Scientist: Our target is the growth inhibitor PemK from Hyphomicrobiales, and the binder is a helical miniprotein of 67 residues.

Target sequence: MTTDQFKEGHVVEYSYLWKWQAELDRTEGEKDRPACVAMMIKDSVRNLTHLVILPISGTPPKSDQIAIEIPLLELKRAGLTEAKRGWITVSEYNYDILERSWDFPINRPPLGRFSRPFLKQIQSAVLPTIRGKTGRVDRTM

Starting binder: NEEEEFLEYLELFALIMMEFELKESIRDSPKMLPQLMEELKKISSGLSQEEKVKKIFEIFDAILAEN

Computed backbone of the complex, before any changes:
């Protein structure tokens, strides 16, 4: 697989590191989970691809999380066909760099891809989190 | 609307790239985000996605050079 296979809105199995895990000085997620590439910024001069990655859960958000319930059609587009309900968390994110990542599944195809309208909803919803700086987990450190 | 969605995308882009550059260059400028947004708003929404991204990086690099 090449890096050209991945686009914004793709859903991948990613070793997402939750904010609470990072606060305990963990550097690895406990298991792979579905996650959305909400932003993908390619700098071909530096050969770096910056990623904003959001986790998908089959359970409702906890009281300290903000999430969007994923419409059934979007779950199908994402390749999450066994799920009846799903939520994408927008109150935290992992930042990563594709070419340097230990956790991004560069050798596997994405599971699916959210529609552009739903991706824009996700991007609008995560904007306050990115502004606020408390929701960032940097995977490149 | 499409214009508002584009402006939100530009802000997300700017914030992500500023955080990266602060970590890499140990540079902290409270004026950078307003400068970036002022110049980024000039990018034509009619350009292709590739052309927009190229313009964004050109503006970002120019402002980093000033600061």
């Amino acid at each position: 697989m090449t890096t050209d296979q991945f686009k914004e809105g793709h859903v991948v199995e990613y070793s997402y590191l939750w904010k609470w895990q990072a606060e305990l000085d963990r550097t690895e997620g406990e298991k792979d989970r579905p996650a959305c590439v909400a932003m993908m910024i390619k700098d071909s001069v530096r050969n770096l691809t910056h990623l904003v990655i959001l986790p998908i859960s089959g359970t409702p958000p906890k009281s300290d999380q903000i999430a969007i319930e994923i419409p059934l059609l979007e779950l199908k587009r994402a390749g999450l066909t066994e799920a009846k309900r799903g939520w994408i968390t927008v109150s935290e994110y992992n930042y990563d760099i594709l070419e340097r990542s230990w956790d991004f599944p560069i050798n596997r195809p994405p599971l699916g891809r959210f529609s552009r309208p739903f991706l824009k909803q996700i991007q609008s919803a995560v904007l306050p989190t990115i502004r606020g700086k408390t929701g960032r987990v940097d995977r490149t450190m | 609307n499409e214009e508002e969605e584009f402006l939100e995308y530009l802000e997300l882009f700017a914030l992500i790239m500023m955080e990266f550059e602060l970590k890499e260059s140990i540079r902290d400028s409270p004026k950078m985000l307003p400068q970036l947004m002022e110049e980024l708003k000039k990018i034509s929404s009619g350009l292709s996605q590739e052309e927009k991204v190229k313009k964004i990086f050109e503006i970002f690099d120019a402002i980093l050079a000033e600061n």

What is the site like?

Colleague: The binder's first helix lies across a hydrophobic patch that includes target Met39, Ile41, Leu127 and Ile130, bordered by target Arg46, Lys120, Arg131 and Arg136. All the structures and outcomes here are computed predictions, with nothing measured.

Scientist: What happens with binder Glu8 to Trp?

Colleague: It is predicted to weaken binding. Glu8, on the first helix, hydrogen-bonds to target Ser124 and rests against target Leu127. The mutant cannot be placed reliably, so its contacts are unknown. The starting design remains the current lead.

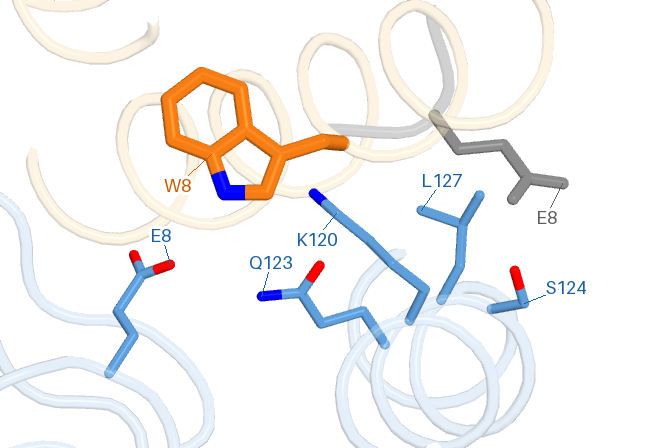
Glu8 to Trp, overlaid on the earlier pose near target Ser124 and Leu127, with the old side chain gray, the new orange and target residues blue. In every panel, a dashed line is a polar contact in that particular model; only those that persist from model to model count as bonds in the text.

Scientist: And Phe13 to Pro?

Colleague: That mutant is inferior by the score. Phe13 lies against target Ile41, whereas the proline version has no dependable pose. Proline lacks a backbone amide hydrogen, so it may disrupt the first helix.

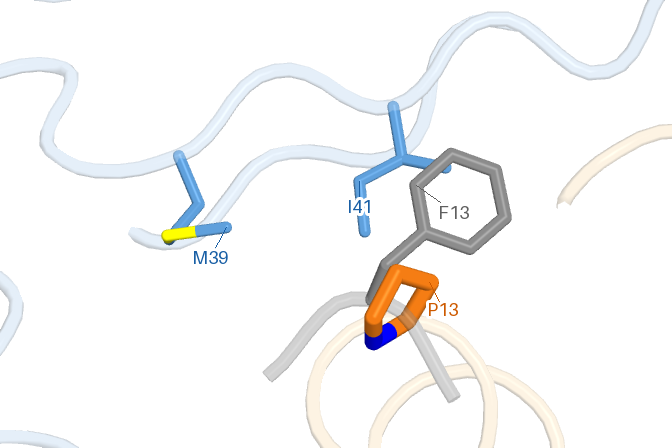
Phe13 to Pro beside target Met39 and Ile41.

Scientist: What about Met17 to Leu with Phe57 to Tyr?

Colleague: The pair is predicted to improve binding greatly and becomes the current lead. Met17 touches target Ile41 and His50; leucine keeps only His50. On the fourth helix, Phe57 lies along target Ile41, Lys42 and Asp43, while tyrosine meets target Val45 and hydrogen-bonds to Asp43. Binder Asp28 also gains a salt bridge to target Lys133. A hydroxyl plausibly suits that acidic neighbour, but neither substitution is isolated.

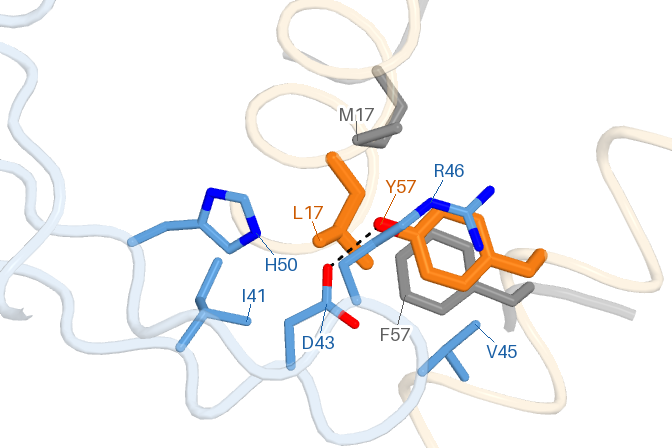
Phe57 to Tyr and Met17 to Leu near target Asp43 and His50, with the old binder overlaid on the new pose.

Scientist: How does Leu33 to Tyr fare?

Colleague: The predicted effect is positive, and it is carried forward. Leu33, on the third helix, has no persistent target contact, and tyrosine only grazes target Arg131, which hardly explains the gain.

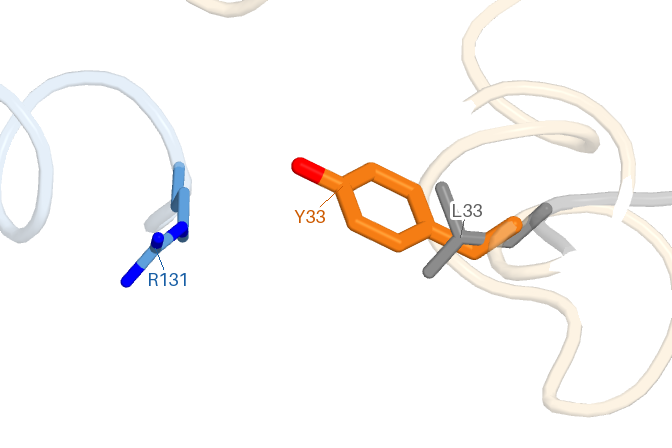
Leu33 to Tyr near target Arg131.

Scientist: What does Leu12 to Trp do?

Colleague: It is predicted to impair binding severely. Leu12 nestles among target Met39, Gln123, Leu127 and Ile130. Tryptophan loses Ile130, and binder Tyr9 parts from target Gln123, suggesting the ring is too bulky for the helix to sit properly.

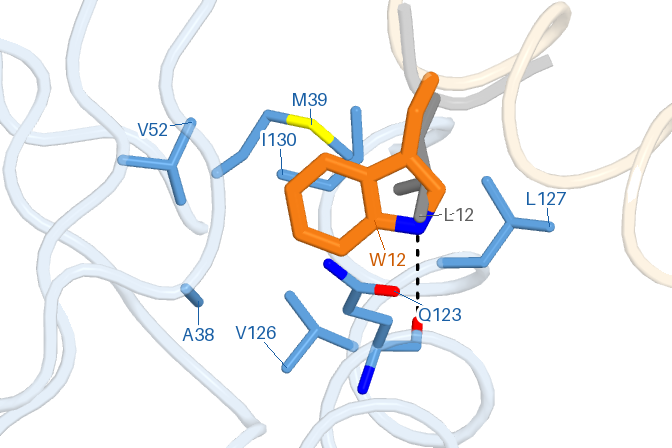
Leu12 to Trp among target Met39, Gln123, Leu127 and Ile130.

Scientist: And Leu12 to Val, together with Gln49 to Met?

Colleague: This mutant is predicted to bind far more weakly. The shorter valine no longer reaches target Gln123. Gln49, on the fourth helix, hydrogen-bonds to the backbone of target Met40 and leans on target Lys42; methionine merely brushes that lysine. An underfilled patch and a missing hydrogen bond could both contribute.

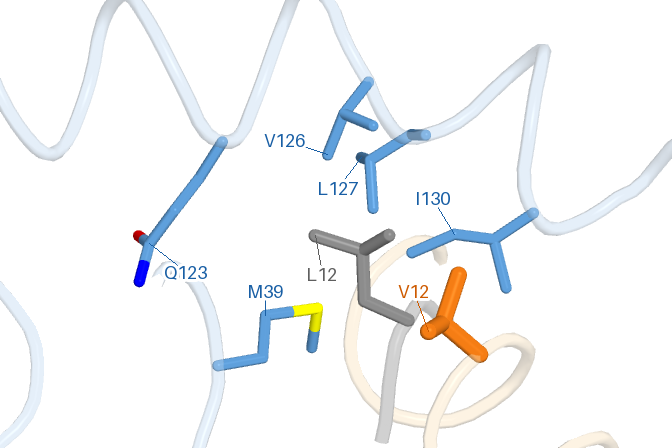
Leu12 to Val among target Met39, Gln123, Leu127 and Ile130.

Scientist: What about Leu22 to Gly?

Colleague: It is superior by the score and joins the current lead. Neither residue makes lasting target contact from this loop. Binder Glu21 moves away from the like-charged target Asp43, though binder Gln49 loses its bond to target Met40. Glycine's flexibility may let the helices settle differently.

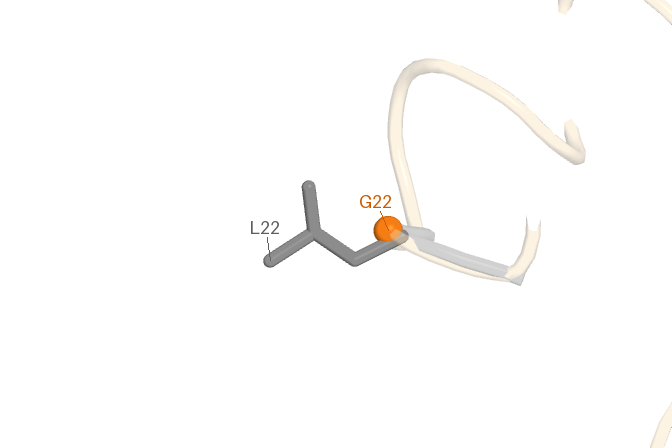
Leu22 to Gly, with no target residue close enough to draw.

Scientist: How about Tyr9 to Glu with Glu21 to Asp?

Colleague: Predicted binding is essentially unchanged, so the current lead stays. Tyr9 hydrogen-bonds to the target's Glu8 and touches its Met39 and Gln123; glutamate only skims target Lys120. Asp21 preserves the salt bridge to target Arg46. The tyrosine's contacts may matter less than they appear to.

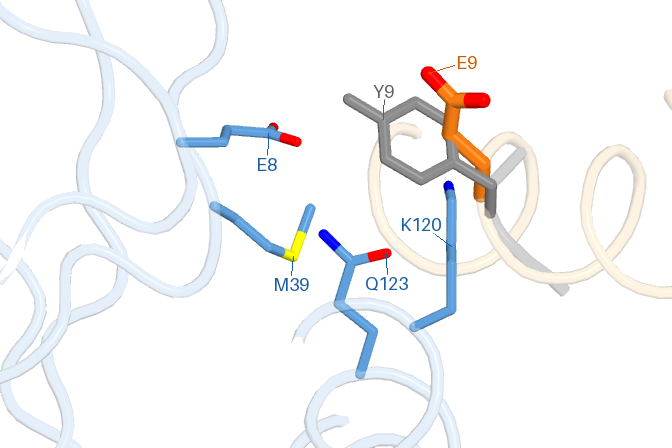
Tyr9 to Glu near target Glu8, Met39, Lys120 and Gln123.

Scientist: And Tyr9 to Ser with Leu15 to Arg?

Colleague: The predicted effect is strongly negative. Serine gives up the tyrosine's contacts. Arg15 lies against target Ile130 and Arg131, as leucine does, and adds hydrogen bonds to their backbone. Since the previous mutant tolerates losing Tyr9, I suspect the positive charge beside target Arg131, although the pairing leaves that open.

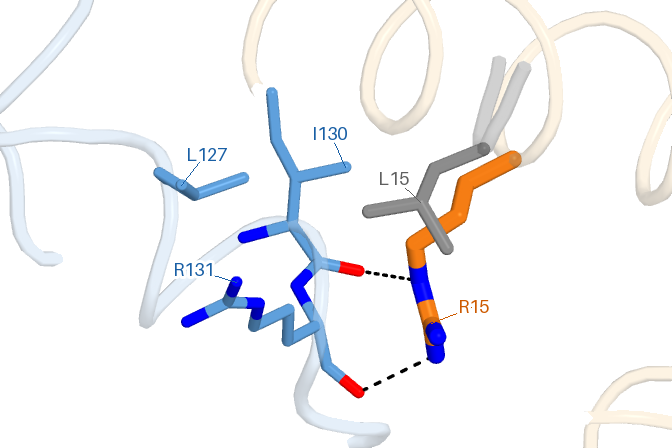
Leu15 to Arg beside target Leu127, Ile130 and Arg131.

Scientist: What comes of Arg27 to Asp?

Colleague: It is predicted to weaken binding. This second-helix position trades packing against target Arg131 for a salt bridge to target Lys133, while binder Phe20 loses touch with target Arg46. The new charge pair may not repay the lost packing.

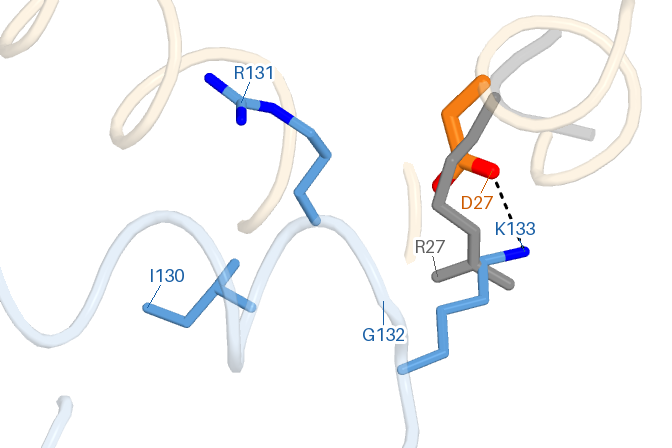
Arg27 to Asp near target Arg131 and Lys133.

Scientist: What about Leu12 to Glu with Tyr57 to Phe?

Colleague: That mutant is far inferior by the score. Glu12 loses target Gln123 and puts a charge among target Met39, Leu127 and Ile130. Phe57 keeps the ring's contacts but cannot hydrogen-bond to target Asp43. Burying a carboxylate is probably costly, and the missing hydroxyl may add to that.

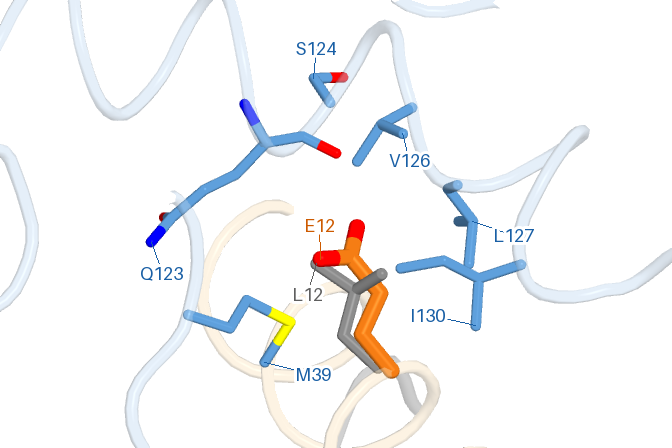
Leu12 to Glu among target Met39, Leu127 and Ile130.

Scientist: And Glu19 to Ser with Gln35 to Glu?

Colleague: Together they are predicted to impair binding sharply. Glu19 forms a salt bridge with target Arg136, which serine scarcely reaches. Position 35, on the third helix, has no stable target contact either way. The lost bridge is the likelier cause, though it is not tested alone.

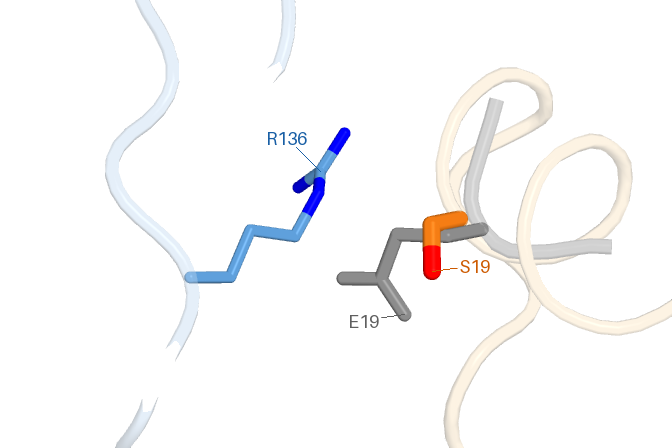
Glu19 to Ser beside target Arg136.

Scientist: How do Glu5 to Arg and Tyr33 to Glu fare?

Colleague: The mutant is predicted to bind much more weakly. Either residue at position 5 only grazes target Lys120, and Glu33 loses the tyrosine's faint contact with target Arg131. Binder Gln49 and Val53 also disengage from target Lys42 and Val45. Charge repulsion or shifted helices could contribute, but the direct contacts explain little.

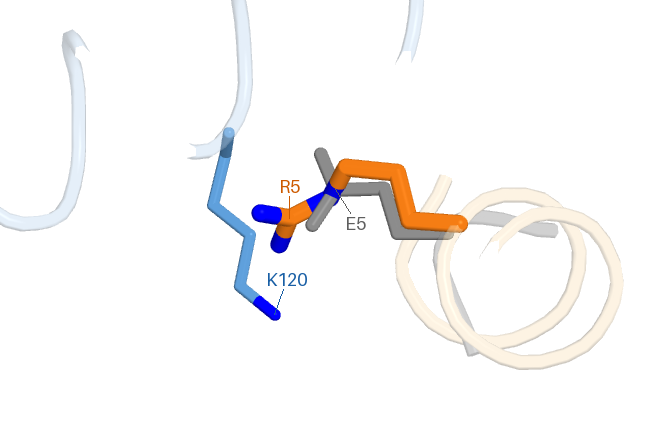
Glu5 to Arg near target Lys120.

Scientist: What about Leu17 to Val with Phe20 to Met?

Colleague: The predicted effect is negative. Leu17 rests on target His50, while valine just brushes it and target Ile41. Phe20 spans target Arg46, Leu48, His50 and Ile97; methionine retains only His50 and Ile97. Both replacements seem to cover this surface less fully.

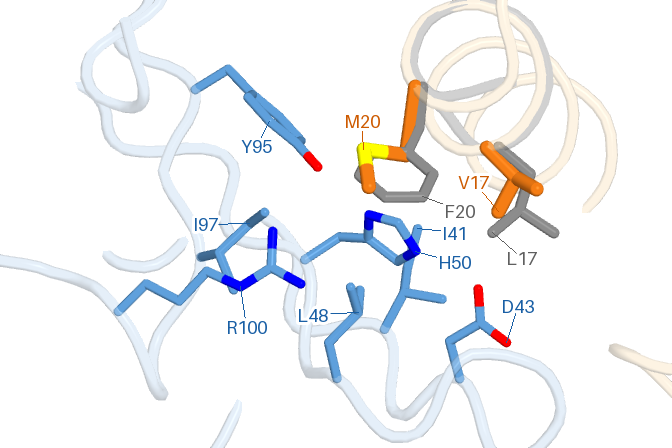
Phe20 to Met and Leu17 to Val near target Ile41, Leu48, His50 and Ile97.

Scientist: And Phe20 to Pro with Glu21 to His?

Colleague: This pair is inferior by the score. Proline touches target His50 and Tyr95 but lacks the phenyl ring's reach, and His21 replaces the salt bridge to target Arg46 with a hydrogen bond and packing. Proline may also distort the first helix's end.

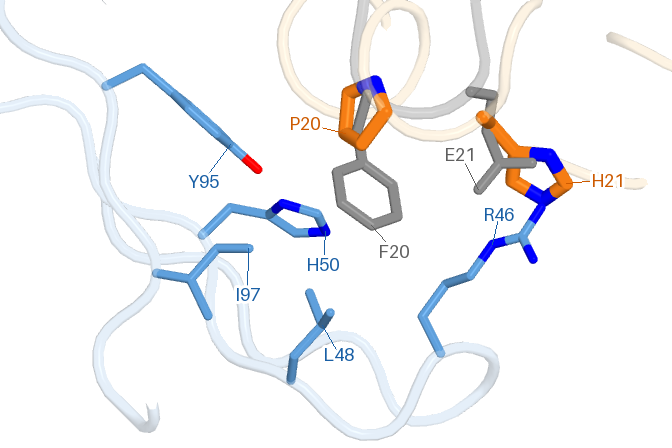
Phe20 to Pro and Glu21 to His near target Arg46, His50 and Tyr95.

Scientist: What happens with Glu21 to Gln and Tyr57 to Glu?

Colleague: They are predicted to weaken binding. Gln21 loses the salt bridge to target Arg46. Glu57 makes its own bridge to that arginine, but gives up the tyrosine's packing and hydrogen bond, and sits near target Asp43, where like charges probably repel.

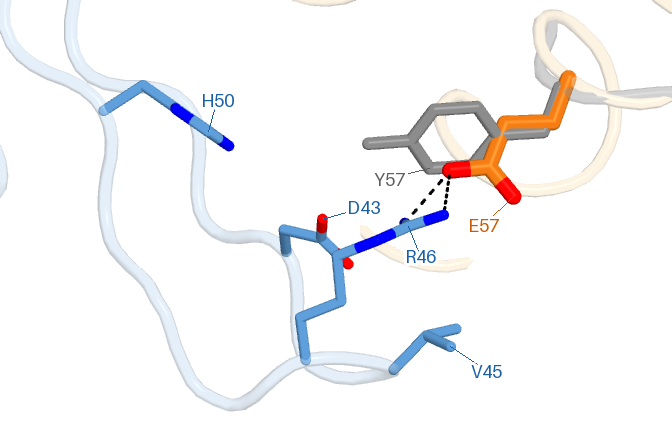
Tyr57 to Glu near target Asp43, Val45 and Arg46.

Scientist: How about Glu5 to Trp with Phe13 to Ile?

Colleague: The mutant is predicted to bind more tightly and becomes the current lead. Where Glu5 hardly meets target Lys120, tryptophan lies against it and hydrogen-bonds to target Gln123. Ile13 keeps the contact with target Ile41. Binder Glu2 gains a salt bridge to target Lys120, while binder Glu19 loses its bridge to target Arg136. Either new side chain might improve the fit.

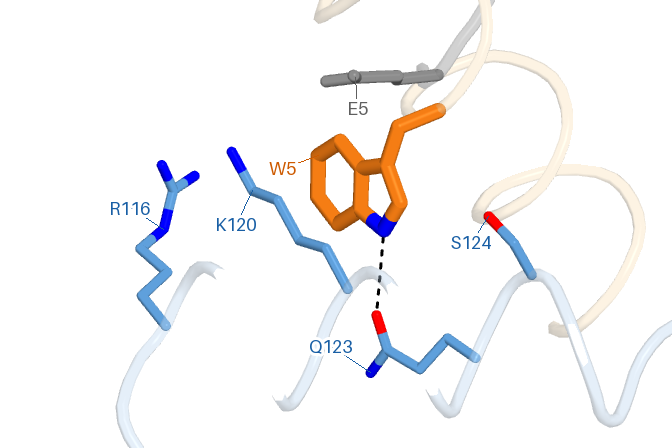
Glu5 to Trp near target Lys120 and Gln123.

Scientist: And Trp5 to Glu with Tyr9 to Glu?

Colleague: It is about level by the score, so the current lead stands. Glu5 loses the tryptophan's contacts, and Glu9 exchanges the tyrosine's for a light touch on target Lys120. This hints that Ile13 matters in the preceding gain, though added negative charge near a basic surface might offset the lost packing.

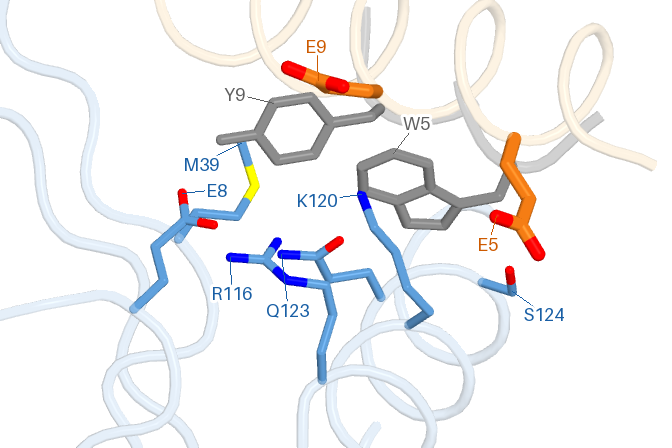
Tyr9 to Glu and Trp5 to Glu near target Met39, Lys120 and Gln123.

Scientist: Which design comes out best overall?

Colleague: The current lead, which is predicted to bind far more tightly than the start and has a confidently modelled interface. It carries Glu5 to Trp, Phe13 to Ile, Met17 to Leu, Leu22 to Gly, Leu33 to Tyr and Phe57 to Tyr.

Final binder: NEEEWFLEYLELIALILMEFEGKESIRDSPKMYPQLMEELKKISSGLSQEEKVKKIYEIFDAILAEN

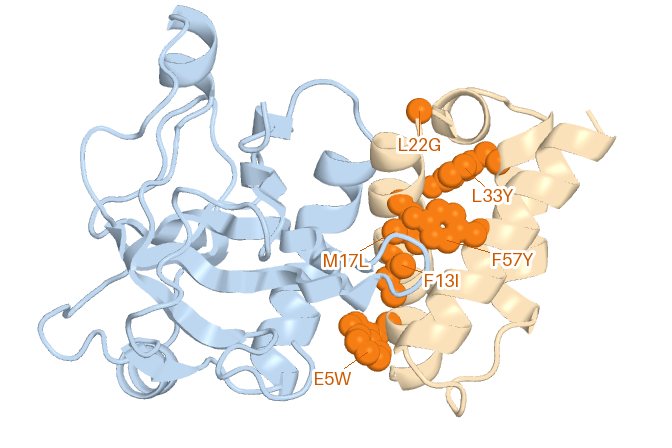
The final complex, with the target pale blue, the binder pale orange and side chains that differ from the start as orange spheres.

Scientist: So what does this target want from a binder?

Colleague: The predictions favor a helix with a fitted hydrophobic face: binder Leu12 and Leu15 against target Ile130, Ile13 and Ile16 against target Ile41, and Leu17 and Phe20 against target His50. Position 12 looks especially demanding, since mutants with larger, smaller or charged residues there all fall far behind, though only tryptophan is tested alone.

Around that face, they favor acidic binder residues at 11, 19 and 21 facing the target's arginines, and a tyrosine at 57 that can hydrogen-bond to target Asp43. Binder Gly22 and Tyr33 help for less evident reasons, while positions 5 and 9 accept either aromatic residues or glutamate.

The predictions argue against proline in the first helix, tryptophan at 8 or 12, and aspartate at 27. With less certainty, because the substitutions come in pairs, they also disfavor glutamate at 12 or 57, arginine at 15, and smaller side chains at 19 and 20.